Side-chain replacements in an antibody Fv against pyridoxamine 5'-phosphate oxidase

The surface this antibody covers on pyridoxamine 5'-phosphate oxidase from Nocardioides takes in a helical stretch near the N-terminus, several strands and their adjoining loops. It mixes nonpolar side chains with aspartates and arginines. All structures and binding effects described here are predicted by computation, and none has been measured.

Target sequence: MSVVVDLADLPDRLAEYDRGYLLTSRDGLVKAVSVRAVPADGVLRVPTPGRGSVANVGAHPPVTLLFPPLANPGMTLLVDGTAVADGDDVVITPTGAVLHKPVS

Starting design: VH: QVQLVQSGAEVKKPGSSVKVSCKASGYTFNKHAIHWVRQAPGQGLEWMGIIYIRVDIAYYNQRFKGRVTITADESTSTAYMELSSLRSEDTAVYYCARGTWKLLAIVYWGQGTLVTVSS VL: DIVMTQTPLSLSVTPGQPASISCRSSQSLLLSKDNNRLHWYLQKPGQSPQLLIYKASNRASGVPDRFSGSGSGTDFTLKISRVEAEDVGVYYCMQSLQTPYTFGQGTKLEIK

Folding the sequences together gives this model.
Amino acid sequence: MSVVVDLADLPDRLAEYDRGYLLTSRDGLVKAVSVRAVPADGVLRVPTPGRGSVANVGAHPPVTLLFPPLANPGMTLLVDGTAVADGDDVVITPTGAVLHKPVS
Amino acid sequence: QVQLVQSGAEVKKPGSSVKVSCKASGYTFNKHAIHWVRQAPGQGLEWMGIIYIRVDIAYYNQRFKGRVTITADESTSTAYMELSSLRSEDTAVYYCARGTWKLLAIVYWGQGTLVTVSS
Amino acid sequence: DIVMTQTPLSLSVTPGQPASISCRSSQSLLLSKDNNRLHWYLQKPGQSPQLLIYKASNRASGVPDRFSGSGSGTDFTLKISRVEAEDVGVYYCMQSLQTPYTFGQGTKLEIK
């Protein structure tokens, strides 16, 4: 069960969440790391997700951010995007977002 | 409406420090980053740094070699830029500025604060 | 750091005539499809900078349609189809792709 989130509303929607996970991939292997994501100036900035995630983004720019709900019941926020490295950070341009109902 | 109101002009001696304030209104302060940009007399614009207020992380132009510190106080909706070890070439107008989510660009600018460094 | 180079650095234009300003970056500013992190600002005499064009080609709210931006990647152009007296000031391009964010040197536009 997924509900599409308008990207224009993404900053307000993200304010309902705390920490999430940055999902990056390289050579068929997915890496998930705990992160915060900051919406500003039209992108999502992920401060210092780690060298492995930065390297993955350099090799394969498509990424997903996953934010679990803060309370039960609640909805998981999934944000897909295209990422680039900016020093030790990852900067993501969102391409889509959904609210996903977790299994109970 | 979004407003950024800066502290008044300052005259400083070489070797001292200056701290410029930028009071924001008309929006939720921690939802947006604050940039600092300066302009020496007759010169172009020079980006000094940015603070992402919600996560309390600042990034700096390395040209200032650790002399700049950017902070924010959420309780007063005020950002600050402090420049230490002042030199005569630091004489400039200092701006705070804010971007928007939709435009991917800096849109709102403070009125500027003239800092004059002279002996 | 991404170096932004503007040409010309100065323009003197008869009112009603066109003007064109070039901005070149030392590396591509294309973050994603149709998302060039290149913006144009005008600083009128005695004023703070104001946004004219964002993401290379989009006019900011309230900016007259005689202003247009074009280009992608490393080469960008700001055009004014018919210069008016109120267009006097210094024009800056700026990149917001990676920190430190950087401006071009500025192009001063004067009325002849």

The prefixes H: and L: mark the antibody's heavy and light chains, and residues without a prefix belong to the target. Numbering is sequential along each chain and follows no antibody scheme. Each mutant is made from, and compared with, the baseline, meaning the best design so far.

1. What happens on changing L:Asn35 to Tyr in CDR-L1? Result: predicted affinity is about the same, and the baseline stays. The asparagine only grazes Thr93. The tyrosine cannot be placed reliably, so what the ring does there is unknown.

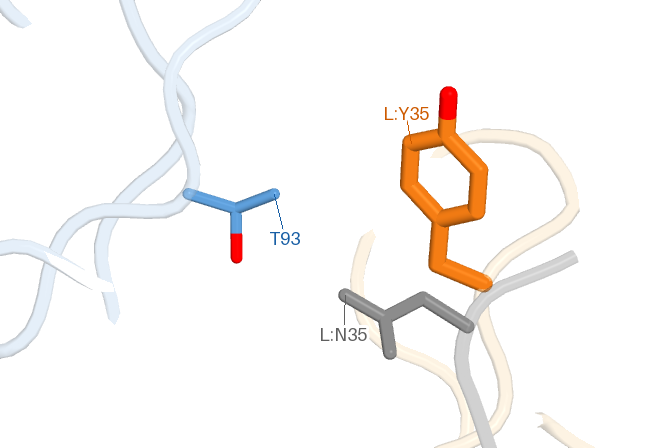
L:Asn35 to Tyr beside Thr93, with the old side chain gray, the new one orange and target residues blue. Each close-up shows one of several predicted models, with close polar atoms joined by dashes; some don't hold up in repeat predictions, and the text doesn't count them.

2. How does H:Lys31 to Arg, in CDR-H1, fare? Result: the mutant scores above the baseline and takes its place. Lysine forms a salt bridge with Asp12 on the target's helix. Arginine keeps that bridge and also rests against Ala15, which suggests that its longer side chain and flat guanidinium group cover more of the helix while supplying the same charge.

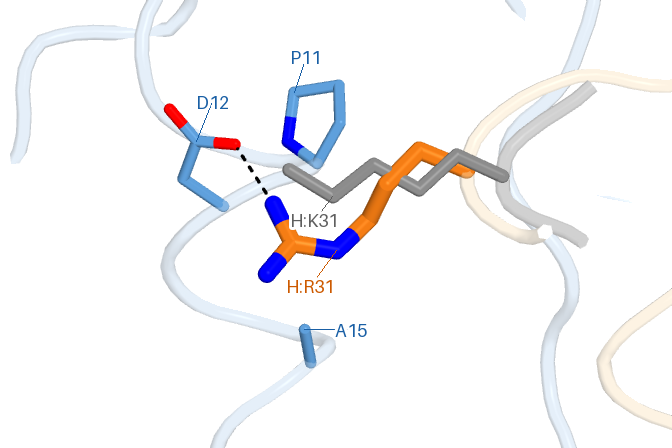
H:Lys31 to Arg, with Pro11, Asp12 and Ala15.

3. What is the effect of H:Arg54 to Ile in CDR-H2? Result: by the model, the mutant is far less likely to bind, so arginine stays. It makes a hydrogen bond to the backbone of Tyr17, in a target loop. The mutant's placement is uncertain, but a short hydrocarbon side chain cannot make that bond, a plausible reason for the loss.

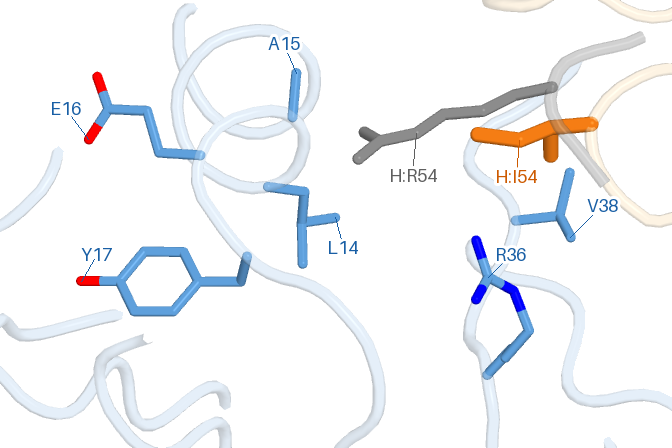
H:Arg54 to Ile, with Leu14, Ala15, Glu16, Tyr17, Arg36 and Val38.

4. What follows from L:Thr99 to Val in CDR-L3? Result: the calculation strongly disfavors it, and threonine is retained. L:Thr99 has a backbone hydrogen bond to Asp86, on a target strand. Valine has the same backbone and a similar shape, with a methyl in place of the hydroxyl. With no dependable structure for the mutant, the contacts do not explain the drop.

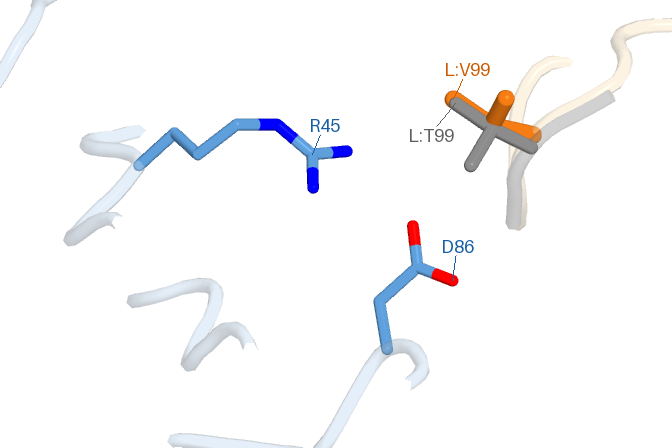
L:Thr99 to Val, near Arg45 and Asp86.

5. How does L:Arg37 to Lys, in CDR-L1, compare? Result: predicted affinity is lower, and the replacement is dropped. In this baseline the arginine lightly brushes Asp41 and Val43, while in the starting design it hydrogen-bonds to the Asp41 backbone. Lysine's position is unresolved. Since the charge is preserved, arginine's reach or hydrogen-bonding geometry may be what counts.

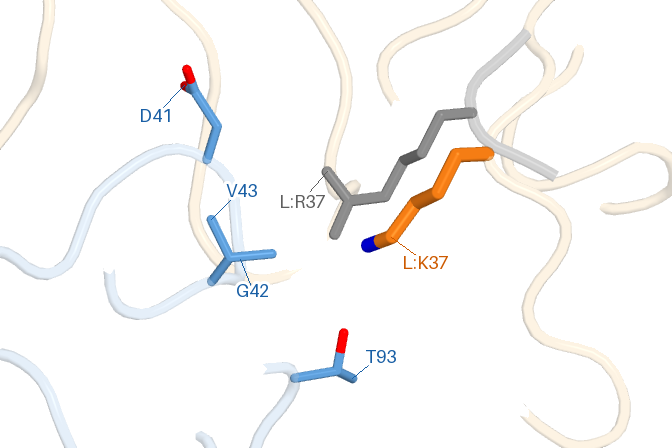
L:Arg37 to Lys, with Asp41, Gly42, Val43 and Thr93.

6. What does H:Ala33 to Ile do in CDR-H1? Result: the mutant is far inferior by the score, and alanine stays. Alanine just reaches Ala40. A bulky, branched side chain may crowd that strand, although there is no trustworthy model of the mutant complex to confirm it.

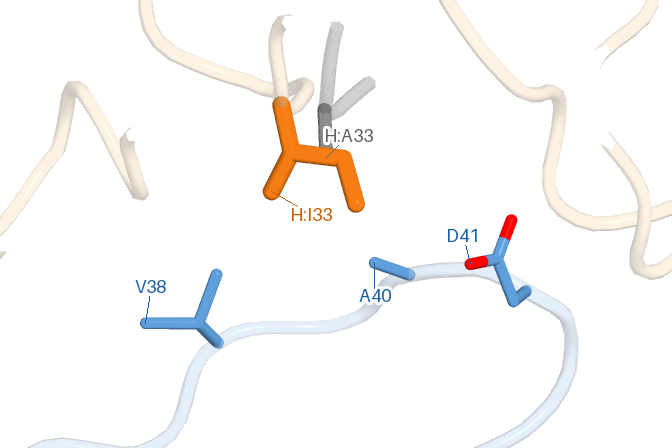
H:Ala33 to Ile, with Val38, Ala40 and Asp41.

7. What comes of H:Lys102 to Ile in CDR-H3? Result: the calculation favors it, and it joins H:Arg31 in the baseline. Lysine has no consistent partner on the target, whereas isoleucine lies against Ala8 in the helical stretch. The gain probably comes from trading a flexible, unpaired charge for a nonpolar contact.

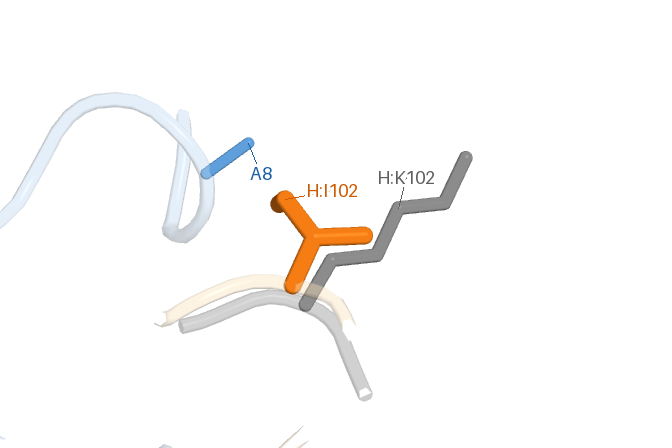
H:Lys102 to Ile, beside Ala8.

8. What happens with L:Arg37 to Met? Result: the mutant scores far below the baseline and is set aside. Here the arginine donates a hydrogen bond to the Asp41 backbone. Methionine, which cannot be located with confidence, is long but has neither a charge nor a side-chain donor. Lysine has both, which may account for its milder penalty.

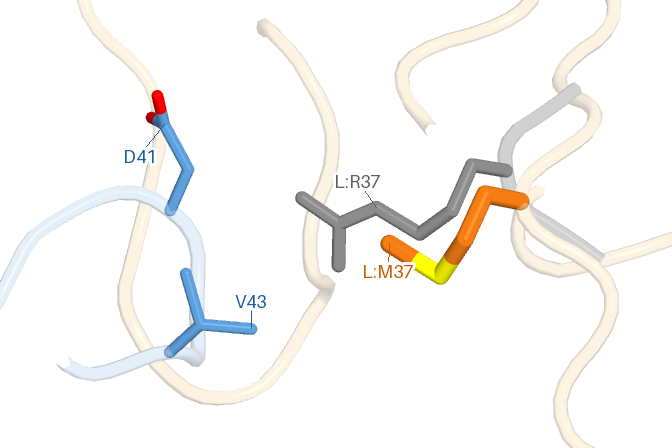
L:Arg37 to Met, with Asp41 and Val43.

9. How does L:Thr99 to Asp fare? Result: predicted affinity is much lower, so threonine remains. In this baseline it makes only glancing contact with Arg45 and Asp86. A carboxylate might be repelled by Asp86, but this is tentative, since the positive Arg45 is also near and the mutant's arrangement is uncertain.

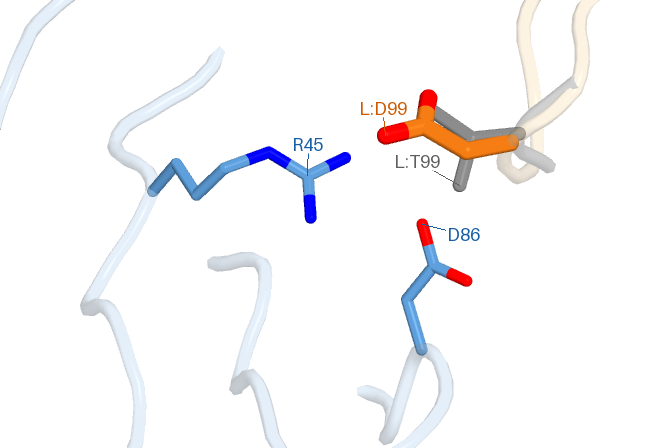
L:Thr99 to Asp, near Arg45 and Asp86.

10. What is the effect of H:Tyr59 to Leu in CDR-H2? Result: the model makes this mutant far less likely to bind, and the baseline holds. Tyrosine lies against Arg45 and Asp89 and hydrogen-bonds to the latter. No reliable structure emerges with leucine, which lacks both the ring and the hydroxyl, so either loss could contribute.

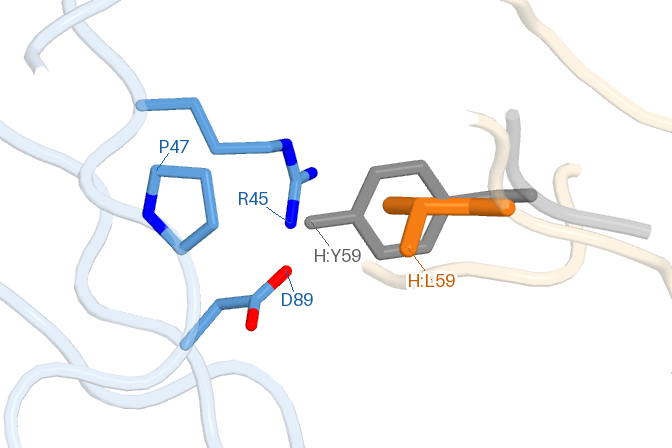
H:Tyr59 to Leu, with Arg45, Pro47 and Asp89.

11. What does H:Leu104 to Gly do in CDR-H3? Result: the mutant is far superior by the score and becomes the baseline. Leucine presses on the loop residues Asp41 and Gly42, which glycine hardly reaches. Elsewhere, H:Trp101 gains contact with Ala40, and L:Tyr101 regains a hydrogen bond to Arg45 seen in the starting design. Removing bulk, or freeing the backbone, may let the rest of the interface settle more closely.

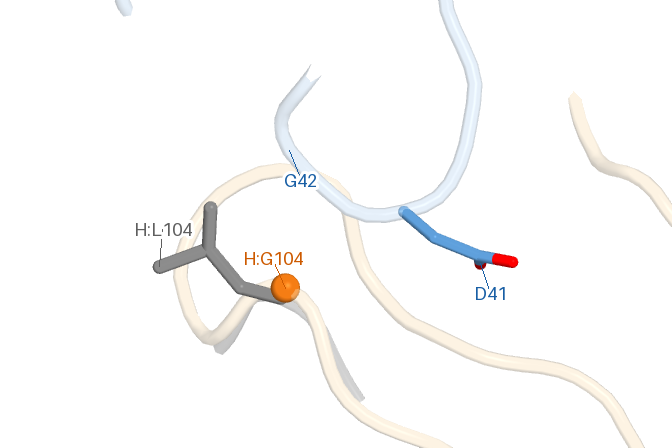
H:Leu104 to Gly, beside Asp41 and Gly42.

12. How does H:Tyr59 to Phe compare? Result: it is strongly disfavored by the calculation, and tyrosine is kept. The ring still meets Arg45 and Asp89 and now touches Pro47, but the hydrogen bond to Asp89 is gone. H:Arg54 also loses its bond to the Tyr17 backbone, and H:Ile57 its contact with Pro47. Together with the leucine mutant, this suggests that the hydroxyl helps hold CDR-H2 in position.

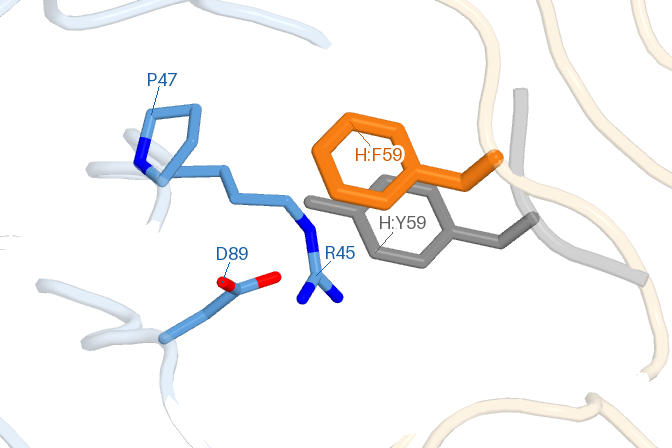
H:Tyr59 to Phe, with Arg45, Pro47 and Asp89.

13. What follows from H:Arg31 to Ser? Result: the mutant scores below the baseline, which keeps arginine. Serine gives up the Asp12 salt bridge and the Ala15 contact and merely skims Pro39, while H:Trp101 loses touch with Ala40. A short, neutral side chain appears unable to engage the helix from here.

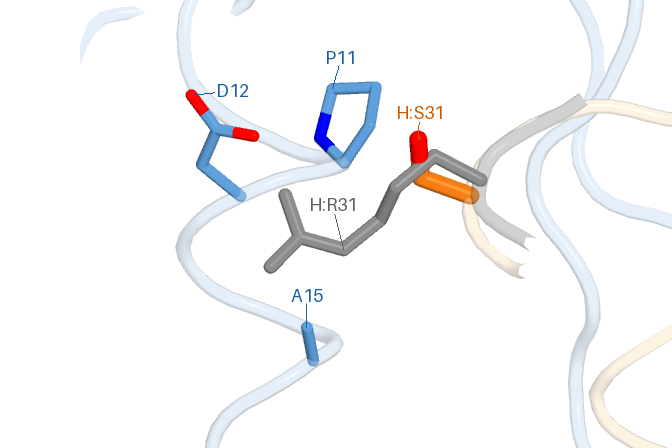
H:Arg31 to Ser, with Pro11, Asp12 and Ala15.

14. What comes of H:Gly99 to Glu in CDR-H3? Result: predicted affinity is far lower, and glycine stays. Glycine sits just within reach of Asp41. The mutant has no well-defined placement, but glutamate would probably bring both bulk and negative charge up against that aspartate.

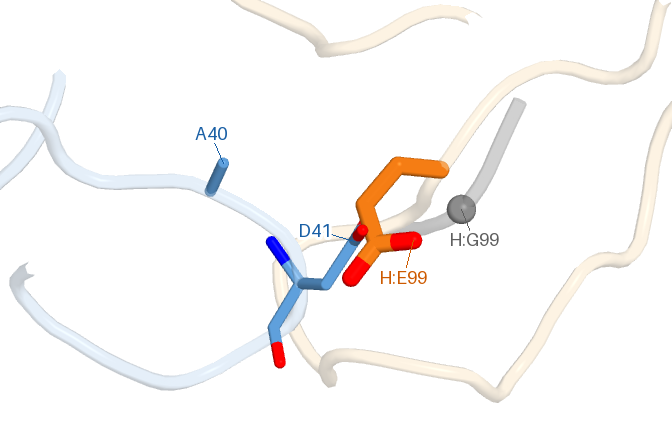
H:Gly99 to Glu, laid onto the earlier design's pose, with Ala40 and Asp41.

15. What happens on changing L:Thr99 to Tyr? Result: the mutant scores about level with the baseline, which is unchanged. Tyrosine keeps the backbone hydrogen bond to Asp86 and leans on Arg45, and L:Tyr101 gains a hydrogen bond to Asp41. However, H:Tyr52 loses both its bond to Arg45 and its packing there, and H:Ile57 parts from Pro47. The gains and losses seem to cancel. Since so large a residue is tolerated, size alone cannot explain the valine and aspartate results.

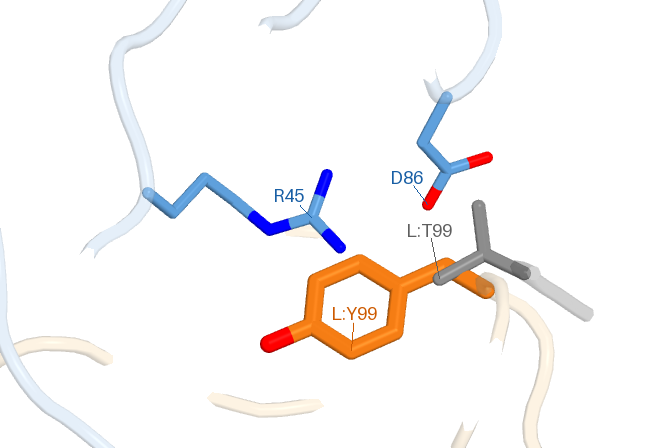
L:Thr99 to Tyr, near Arg45 and Asp86.

The highest-ranked design in the series is mutant 11, which combines H:Lys31 to Arg, H:Lys102 to Ile and H:Leu104 to Gly. Its predicted affinity is far higher than that of the starting design, and its interface is modelled with confidence.

Final design: VH: QVQLVQSGAEVKKPGSSVKVSCKASGYTFNRHAIHWVRQAPGQGLEWMGIIYIRVDIAYYNQRFKGRVTITADESTSTAYMELSSLRSEDTAVYYCARGTWILGAIVYWGQGTLVTVSS VL: DIVMTQTPLSLSVTPGQPASISCRSSQSLLLSKDNNRLHWYLQKPGQSPQLLIYKASNRASGVPDRFSGSGSGTDFTLKISRVEAEDVGVYYCMQSLQTPYTFGQGTKLEIK

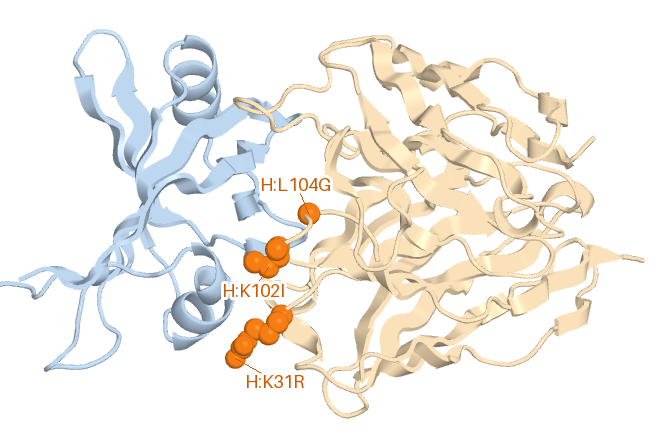
The whole final complex, with the target pale blue, the binder pale orange and the side chains that differ from the start as orange spheres.

Against this target, the predictions favor a nonpolar core with well-placed hydrogen-bond donors around it. H:Trp101 supplies the core, nestling among Leu10, Pro11, Pro39, Val43, Leu44 and Pro94 and bonding to the Leu7 backbone. H:His35 bonds to Asp41, and H:Tyr52 and L:Tyr101 to Arg45. None of these antibody residues is replaced in the series, so their importance is inferred from contacts alone.

Along the helical stretch, the calculation prefers arginine at H:31 for Asp12 and Ala15, and nonpolar isoleucine at H:102 for Ala8. It favors arginines at H:54 and L:37, which can reach the target's backbone, and tyrosine with its hydroxyl at H:59 for Asp89. Facing Ala40, Asp41 and Gly42, it favors small residues: H:Ala33, H:Gly99 and H:Gly104. At L:99, threonine and tyrosine score alike, while valine is disfavored. The predictions argue against adding bulk at those small positions, placing acidic side chains next to Asp41 or Asp86, and exchanging the donors at H:54, H:59 or L:37 for nonpolar side chains.